# Side-chain substitutions in a minibinder against GDP-mannose pyrophosphatase

A surface rich in charged and polar groups is difficult to bind, because each group that gives up its water needs a suitable partner in return. The site considered here, on GDP-mannose pyrophosphatase from Pseudomonadota, consists mostly of strands and loops that mix carboxylates and arginines with a few leucines. The binder is a helical protein of 94 residues.

Target sequence: MTLEWTVEGSERLLSDRWMNLRVDHCRTPKGRSISPYYVLDYPDWVVIVALTEAHELVMVEQYRHGVAKVLLELPAGAAELTDQDMEVSARRELLEETGFAADRWTLISSLYANPATQSNRLHIFLAEGARKVGDQQLDRGEEGMIVHVKPLDEIVPLLATGIIGQAMHVAGLLLALAARR

Starting binder sequence: GVKAQIKELIDLAQEMAHHLTSAEHEEVRKQVNAVLHDDSLSDAEKFEALAPVVEDLVETAGREVANGPEEVKENYRATRDQIREAIREFRRSN

In silico complex, binder last:
């Protein structure tokens, strides 16, 4: 392989519940030093394209402190050690964040979330037959998260306006819709 | 009971797993779930099977933090010591 770098050293600079930052000291195949290279390590993530029988998209509205704005997004979250597989993660996140369950689940794709700086993947699920089955069970950082259920054909034409402000969620939505065909 | 001891060990493992890369986390998750969902094992057998998985997790996390700041290493060691005590306590009581 003539593209891969060699990692000559690595240090964990910050590691707690929220942030897992390392620096790698790398060398290219031609022997050039690339250092420092910062990488964030996370568990894999899931995102859920949840559709009701009436072709409505289930979305969440929450404050995102990284941009200091309230954004409209899809239900999403991180894998936990007790999740038997990524579909279990996706079902749990949909239920906890929105109170919705769904009849049919399809893994659409597993892609790297941001491979320049993060080691984890995003698993994109289509969840069909979504319906509300209970109350939200929100973490402290999700306080006040609002569930929106809107016709898909109202949302899709507005995607280019940034109505859904998370790039991975827009990509996941469009990929799931393309695969449904 | 033993179910509560399993929960405590898993909670500590989740805390230790914050030090892992994505690939390491995925591998530990698969190993943990292979034990938790093995219906041929009693609860005590599940704990005994989990102990080496969690000990390997401790070793992996230790390598990840070895060159880090003292605060990170102190947090790692605190969780490691709690894991060791949980395993020791299980063996004393079972």
């Amino acid at each position: 392989m003539t593209l891969e770098w060699t990692v000559e050293g690595s240090e964990r600079l910050l590691s707690d519940r929220w942030m897992n930052l390392r620096v790698d000291h790398c060398r290219t195949p031609k022997g050039r030093s690339i250092s420092p290279y910062y990488v964030l390590d996370y568990p894999d993530w899931v995102v859920i394209v949840a559709l009701t029988e009436a072709h409505e998209l289930v979305m969440v509205e929450q404050y995102r402190h990284g941009v200091a704005k309230v954004l409209l997004e899809l239900p999403a979250g991180a894998a936990e050690l007790t999740d038997q597989d990524m579909e279990v993660s996706a079902r749990r996140e949909l239920l906890e964040e929105t109170g919705f369950a769904a009849d049919r689940w399809t893994l659409i794709s597993s892609l790297y979330a941001n491979p320049a700086t993060q080691s984890n993947r995003l698993h994109i699920f289509l969840a069909e037959g979504a319906r509300k089955v209970g109350d939200q069970q929100l973490d402290r950082g999700e306080e006040g998260m609002i569930v929106h259920v809107k016709p898909l054909d109202e949302i899709v034409p507005l995607l280019a306006t940034g109505i859904i402000g998370q790039a991975m969620h827009v990509a996941g939505l469009l990929l799931a819709l393309a695969a449904r065909r | 009971g033993v179910k509560a001891q399993i929960k405590e060990l898993i909670d500590l493992a989740q805390e230790m797993a914050h030090h892992l890369t994505s690939a390491e986390h995925e591998e530990v998750r698969k190993q943990v779930n292979a034990v938790l969902h093995d219906d041929s094992l009693s609860d005590a057998e599940k704990f005994e099977a989990l102990a080496p998985v969690v000990e390997d997790l401790v070793e992996t996390a230790g390598r990840e933090v070895a060159n880090g700041p003292e605060e990170v290493k102190e947090n790692y060691r605190a969780t490691r010591d709690q894991i060791r005590e949980a395993i020791r306590e299980f063996r004393r009581s079972n």

All structures and outcomes below are computed rather than measured, and real binding may differ. Each variant is made from the running best, initially the starting design, and compared with it. Mutations are always in the binder.

## Gln14→Tyr and Thr21→Lys

Gln14, in helix 1, rests against target Leu81, and Thr21, in the following loop, contacts target Asp41. This variant is predicted to bind far worse and is dropped. It has no reliable placement on the target, so new contacts cannot be assigned. Either larger side chain could crowd the interface.

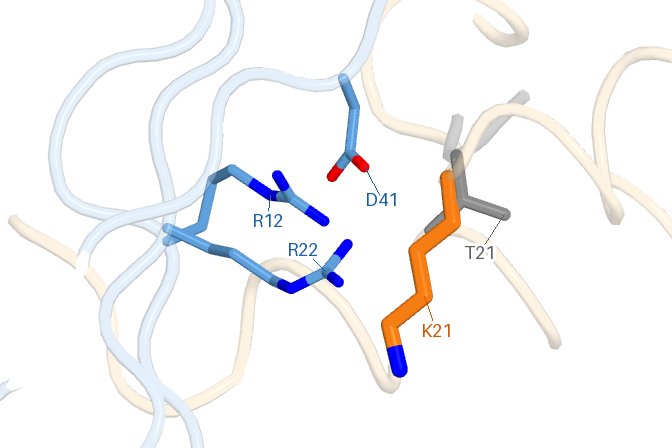
Thr21→Lys with target Arg12, Arg22 and Asp41; close-ups show the old side chain in gray, the new one in orange and target residues in blue. The close-ups each come from a single predicted structure, whose polar contacts are dashed; some don't hold up in repeat predictions, and the text doesn't count them.

## Leu20→Met, Ser22→Glu and Val72→Glu

The backbone of loop residue Leu20 hydrogen-bonds to target Asn20. Ser22, in helix 2, hydrogen-bonds to the target's Asp44 and Tyr42 backbone, while Val72, in helix 4, touches target Leu14. Together the mutations probably impair binding severely, as modelled, and are discarded. No dependable complex emerges. Repulsion between Glu22 and target Asp44 is one possible cause, and a charge beside target Leu14 is another.

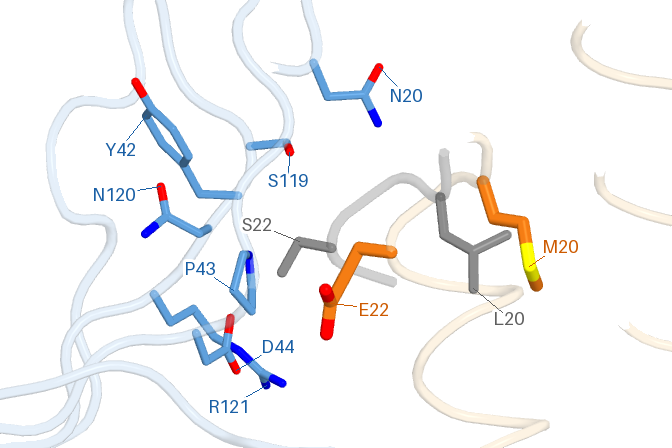
Ser22→Glu and Leu20→Met with target Asn20, Tyr42, Asp44, Ser119 and Asn120.

## His25→Phe and Arg29→Asp

Both helix 2 residues lie against target Leu81. His25 also contacts target Pro43, and Arg29 hydrogen-bonds to the backbone of target Asp83. The main point about this pair is that it greatly weakens the predicted interaction, so it is rejected. The binding geometry is uncertain, but aspartate cannot replace arginine as a hydrogen-bond donor and may be repelled by this acidic target loop.

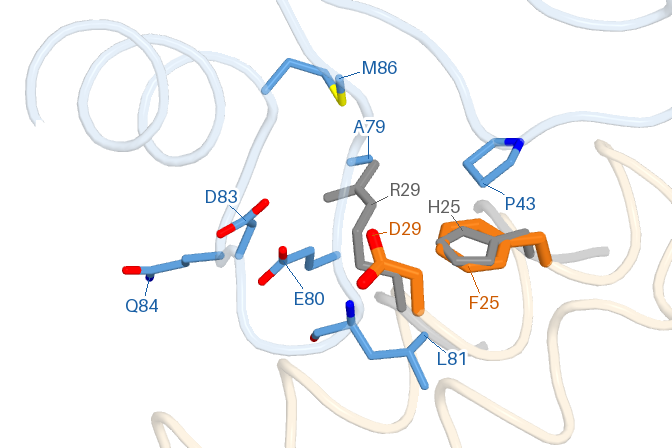
Arg29→Asp and His25→Phe with target Pro43, Glu80, Leu81 and Asp83.

## His25→Arg, Lys30→Ile and His37→Asn

Along helix 2, His25 touches target Pro43 and Leu81, Lys30 has no persistent partner, and His37 meets target Gln84. The variant is expected to bind worse and is dropped. Arg25 keeps only the proline contact, Ile30 remains unengaged, and Asn37 scarcely reaches the glutamine. Elsewhere, Ser22 switches its hydrogen bond from target Asp44 to Ser119, Arg29 gains target Met86, and Glu26 loses its salt bridge to target Arg121. Thinner packing may contribute, although no single mutation can be blamed.

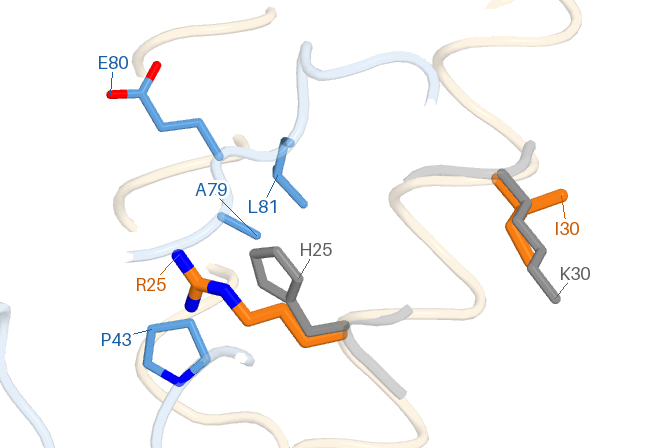
His25→Arg and Lys30→Ile with target Pro43, Ala79, Glu80 and Leu81.

## Val28→Trp, His37→Thr and Asn67→Arg

Val28 and His37, in helix 2, contact target Leu81 and Gln84, respectively. Loop residue Asn67 hydrogen-bonds to the backbone of target Ser10 and touches target Glu11. By prediction, these mutations probably impair binding greatly, and none is kept. With no credible bound arrangement, a clash between tryptophan and target Leu81 remains a conjecture.

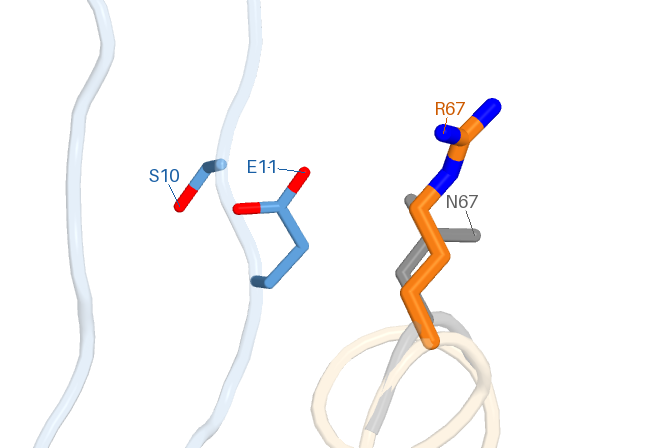
Asn67→Arg with target Ser10 and Glu11.

## Val32→Ser

Val32, in helix 2, only grazes target Leu81. The finding for Val32→Ser is that it weakens the computed interaction, so valine stays. Serine makes similarly marginal contact, leaving the loss unexplained by contacts. A nonpolar side chain may better support the helix or the leucine's surroundings.

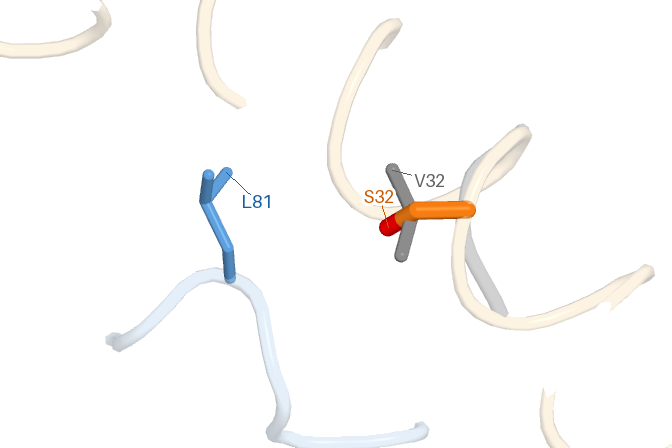
Val32→Ser with target Leu81.

## Leu20→Tyr, Glu26→Phe and Arg29→Ser

Leu20 bonds through its backbone to target Asn20, Glu26 pairs with target Arg121 close to target Asp44, and Arg29 engages target Leu81 and Asp83. This variant is discarded, with far worse predicted binding. Its position on the target is unresolved. Removing the arginine's packing and hydrogen bond could be costly, as could accommodating the aromatic rings.

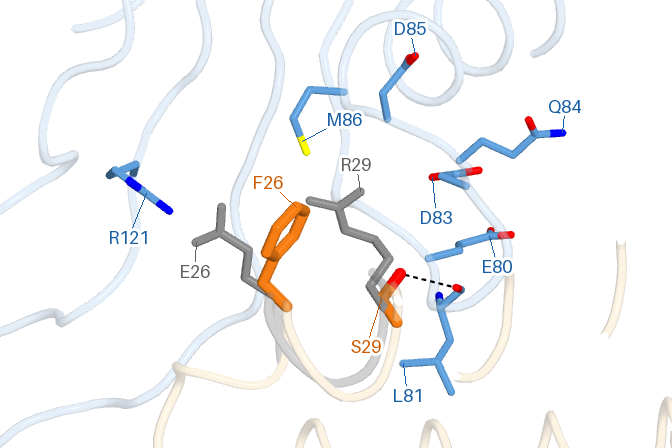
Arg29→Ser and Glu26→Phe with target Leu81, Asp83, Gln84, Met86 and Arg121.

## His37→Gln

His37 lies against target Gln84. His37→Gln probably makes no appreciable difference to modelled binding, and the running best is unchanged. Glutamine preserves the contact, suggesting that the ring is dispensable. The salt bridge from Glu26 to target Arg121 disappears without evident cost.

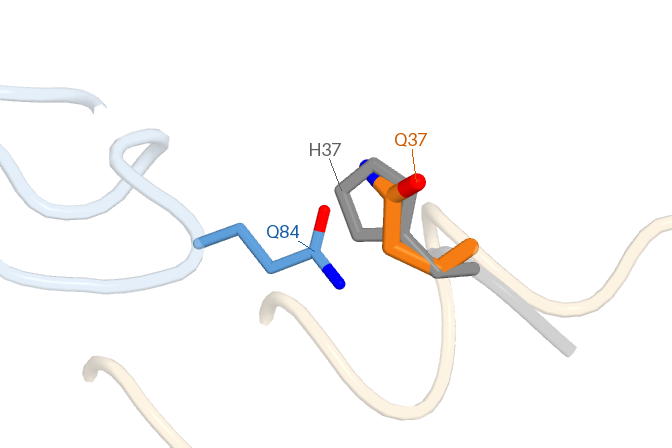
His37→Gln with target Gln84.

## Ser22→Tyr

Ser22 hydrogen-bonds to the target's Asp44 and Tyr42 backbone and touches its Ser119 and Asn120. The point to note about Ser22→Tyr is that it strengthens the predicted interaction, giving a new running best.

Tyr22 retains the bond to target Asp44 and now packs against that residue as well as target Ser119 and Asn120. The backbone bond is lost, and binder Ala17, Thr21 and His25 loosen from target Leu81, Asp41 and Pro43, respectively. A broad ring that still carries a hydroxyl apparently outweighs these losses.

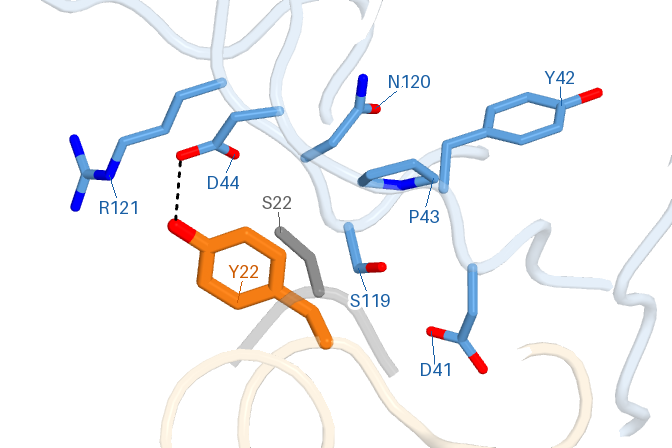
Ser22→Tyr with target Tyr42, Asp44, Ser119 and Asn120.

## Glu26→Ile and Pro69→Val

Glu26 sits near the like charge of target Asp44, and loop residue Pro69 contacts target Leu13. The variant is computed to bind far worse and is dropped. Ile26 hardly meets the aspartate, Val69 trades the leucine contact for a backbone-to-backbone hydrogen bond with target Arg12, and Arg29 loses a bond to the backbone of target Gln84. Lost packing or loop rigidity may outweigh any relief of repulsion.

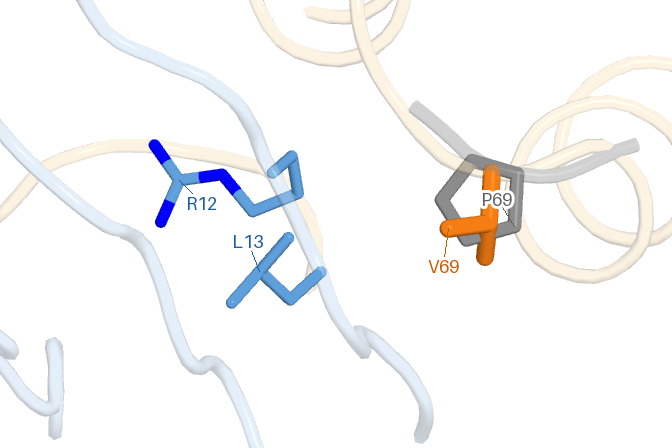
Pro69→Val with target Arg12 and Leu13.

## Leu20→Tyr, Glu26→Ser and Val65→Leu

Leu20 makes its backbone bond to target Asn20, Glu26 neighbours target Asp44, and Val65, in helix 3, lightly brushes target Arg12 and Ser15. The combination is expected to impair binding sharply and is not retained. No trustworthy placement results. Leu20→Tyr is shared with an earlier large loss, which casts suspicion on it without isolating it.

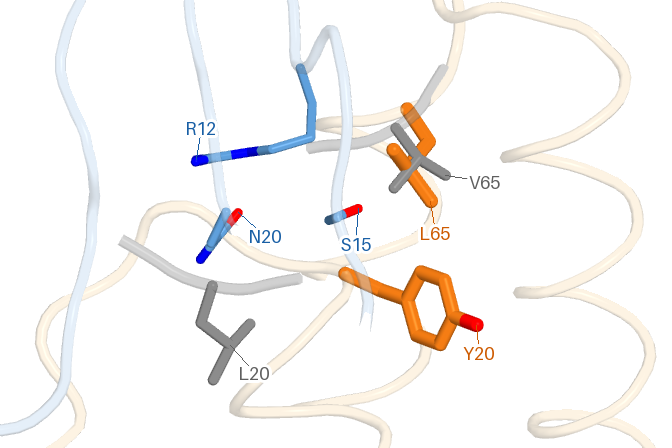
Leu20→Tyr and Val65→Leu, with the variant laid onto the earlier design's pose, beside target Arg12, Ser15 and Asn20.

## Thr21→Asn and His25→Arg

In the running best, Thr21 only skims target Arg12, Arg22 and Asp41, and His25 is similarly loose against target Pro43 and Leu81. What matters about this pair is that it strengthens the modelled interaction, and both mutations are carried forward.

Asn21 remains peripheral, whereas Arg25 hydrogen-bonds to the backbone of target Asp41 and lies against target Pro43. Val28 also regains target Leu81. Arginine's reach offers a plausible explanation, but the same mutation belonged to a losing variant before Tyr22 was present. Its value may depend on the accompanying residues, and Asn21 may also contribute.

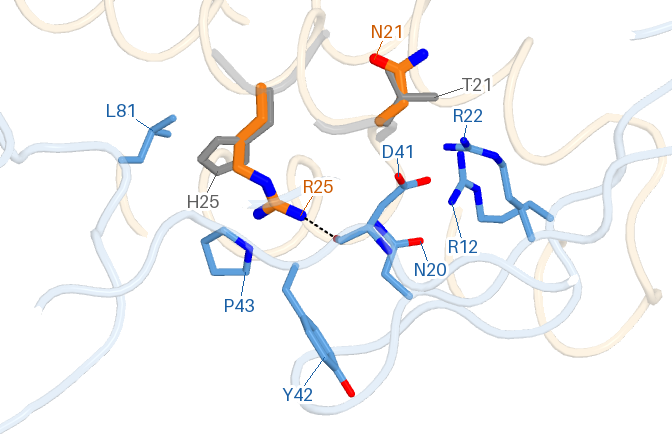
His25→Arg and Thr21→Asn with target Arg12, Arg22, Asp41, Pro43 and Leu81.

## Val65→Asp

Val65 has only glancing contact with target Arg12 and Ser15. The Val65→Asp variant is predicted to bind far worse and is rejected. Asp65 barely reaches the arginine and forms no salt bridge. The contacts do not explain so large a loss; partial burial of a charge or destabilization of helix 3 might.

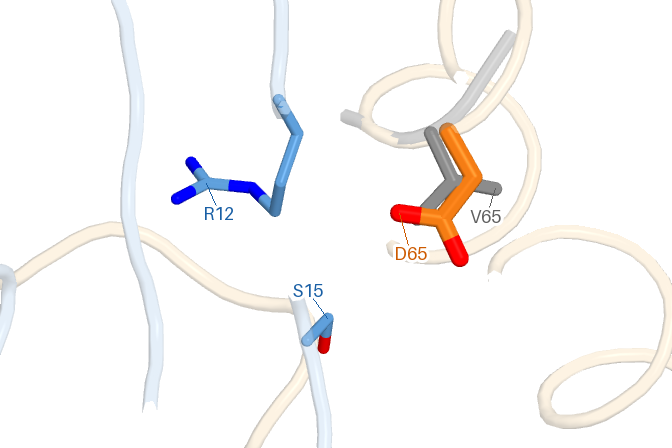
Val65→Asp with target Arg12 and Ser15.

## Asn33→Gln

Asn33, in helix 2, hydrogen-bonds to the target backbone at Leu81 and Asp83 and contacts target Thr82 and Gln84. Asn33→Gln probably impairs binding severely, according to the prediction, so asparagine stays. Gln33 loses both bonds and only brushes the loop. Because the amide is conserved, the likely cause is the extra methylene displacing it from its partners.

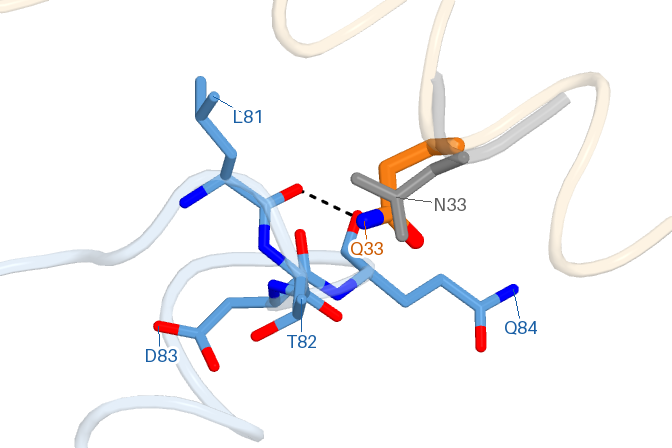
Asn33→Gln with target Leu81, Thr82, Asp83 and Gln84.

## Leu20→Glu, Arg25→Tyr and Arg29→His

Leu20 bonds to target Asn20, and Arg25 engages target Asp41 and Pro43. Arg29 now contacts target Leu81 and Met86 while bonding to the target backbone at Asp83 and Gln84. The result for this set is a greatly weakened computed interaction, and it is dropped. The complex is poorly defined. Neither ring is likely to reproduce arginine's flexible reach, and Glu20 adds negative charge near an already acidic site.

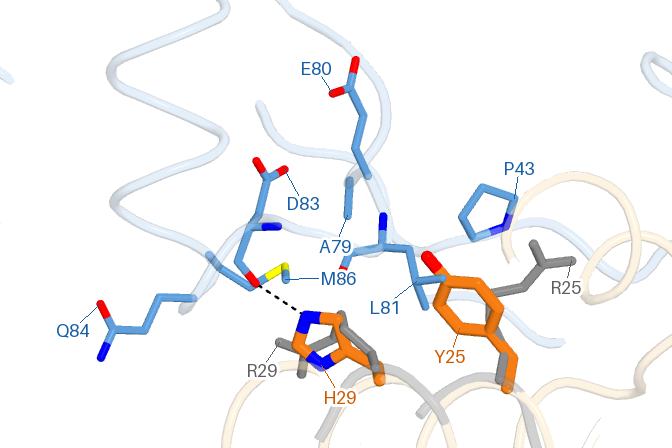
Arg29→His and Arg25→Tyr with target Pro43, Leu81, Asp83, Gln84 and Met86.

## Ala13→Tyr and Val65→Trp

Ala13, in helix 1, lies at the fringe of target Leu81, as Val65 does at target Arg12 and Ser15. This variant is expected to bind far worse and is discarded. No reliable orientation is found. Light contact need not mean spare room, and either aromatic group could disturb the interface or the binder's own fold.

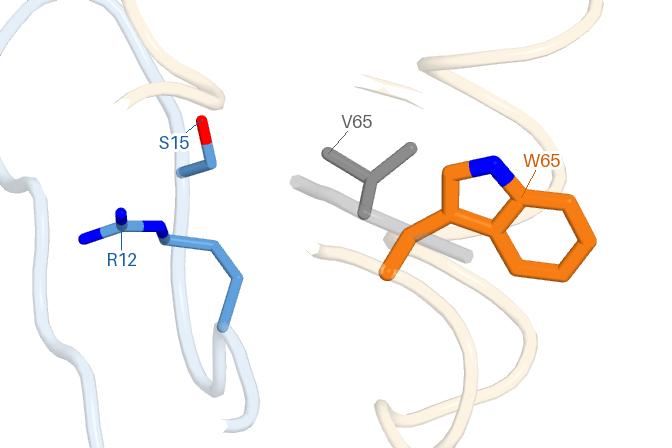
Val65→Trp with target Arg12 and Ser15.

## Ile10→Leu, Gln14→Glu and Asn75→Lys

In helix 1, Ile10 scarcely touches target Thr82 and Gln14 rests on target Leu81. Asn75, in helix 4, has no consistent partner. Together the mutations probably improve binding, as modelled, and the variant becomes the running best.

Leu10 settles against target Thr82. Glu14 contacts target Glu80 and Leu81 and hydrogen-bonds to the latter's backbone, while Lys75 forms a salt bridge with target Asp16. Binder Ala17 and Leu36 also gain packing against target Leu81 and Thr82, respectively. A closer fit around this loop and the new charge pair may both help, but their shares cannot be separated.

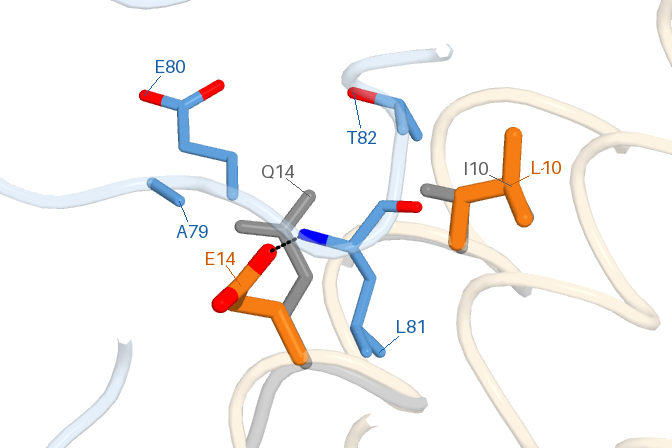
Gln14→Glu and Ile10→Leu with target Ala79, Glu80, Leu81 and Thr82.

## The resulting design

The best design overall carries Ile10→Leu, Gln14→Glu, Thr21→Asn, Ser22→Tyr, His25→Arg and Asn75→Lys. It is predicted to bind far better than the starting design, and its interface is modelled with confidence.

Final binder sequence: GVKAQIKELLDLAEEMAHHLNYAEREEVRKQVNAVLHDDSLSDAEKFEALAPVVEDLVETAGREVANGPEEVKEKYRATRDQIREAIREFRRSN

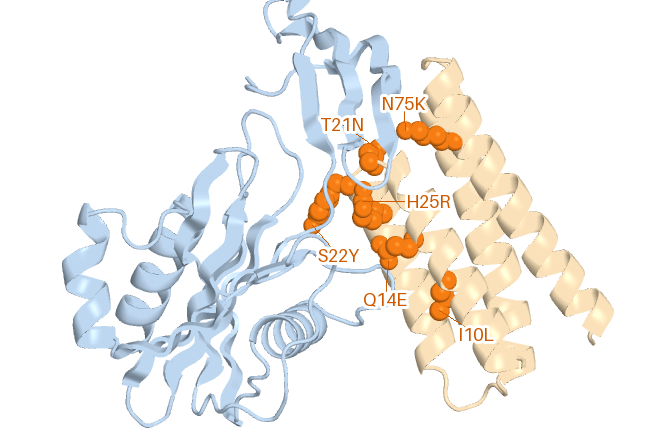
The whole final complex, with the target in pale blue, the binder in pale orange and side chains that differ from the start as orange spheres.

## What the predictions favor at this site

The predictions favor a binder that surrounds target Leu81 and hydrogen-bonds to the nearby backbone. Binder Glu14, Ala17, Val28 and Arg29 enclose the leucine, while Leu10 and Leu36 cover target Thr82. Glu14, Arg29 and Asn33 supply the hydrogen bonds. Position 33 prefers the shorter amide, and every variant replacing Arg29 fares far worse, although always with other mutations present. Position 37 accepts histidine or glutamine.

Near target Asp44, tyrosine is favored over serine at binder position 22, the only gain traced to a single mutation. Arg25, introduced with Asn21, lies on target Pro43, although its bond to target Asp41 does not persist in the final model. Along the target's strands, binder His18, His19 and Leu20 provide backbone hydrogen bonds, and nonpolar Pro69 and Val72 cover target Leu13 and Leu14. Binder Glu64 and Lys75 complement the charges of target Arg12 and Asp16.

The predictions disfavor serine at binder position 32 and especially aspartate at 65, even though the valines there hardly touch the target. With less certainty, because the evidence comes from combined mutations, they also argue against replacing Leu20, Glu26 or Pro69 and against large aromatic side chains at positions 13, 14, 25, 28 and 65.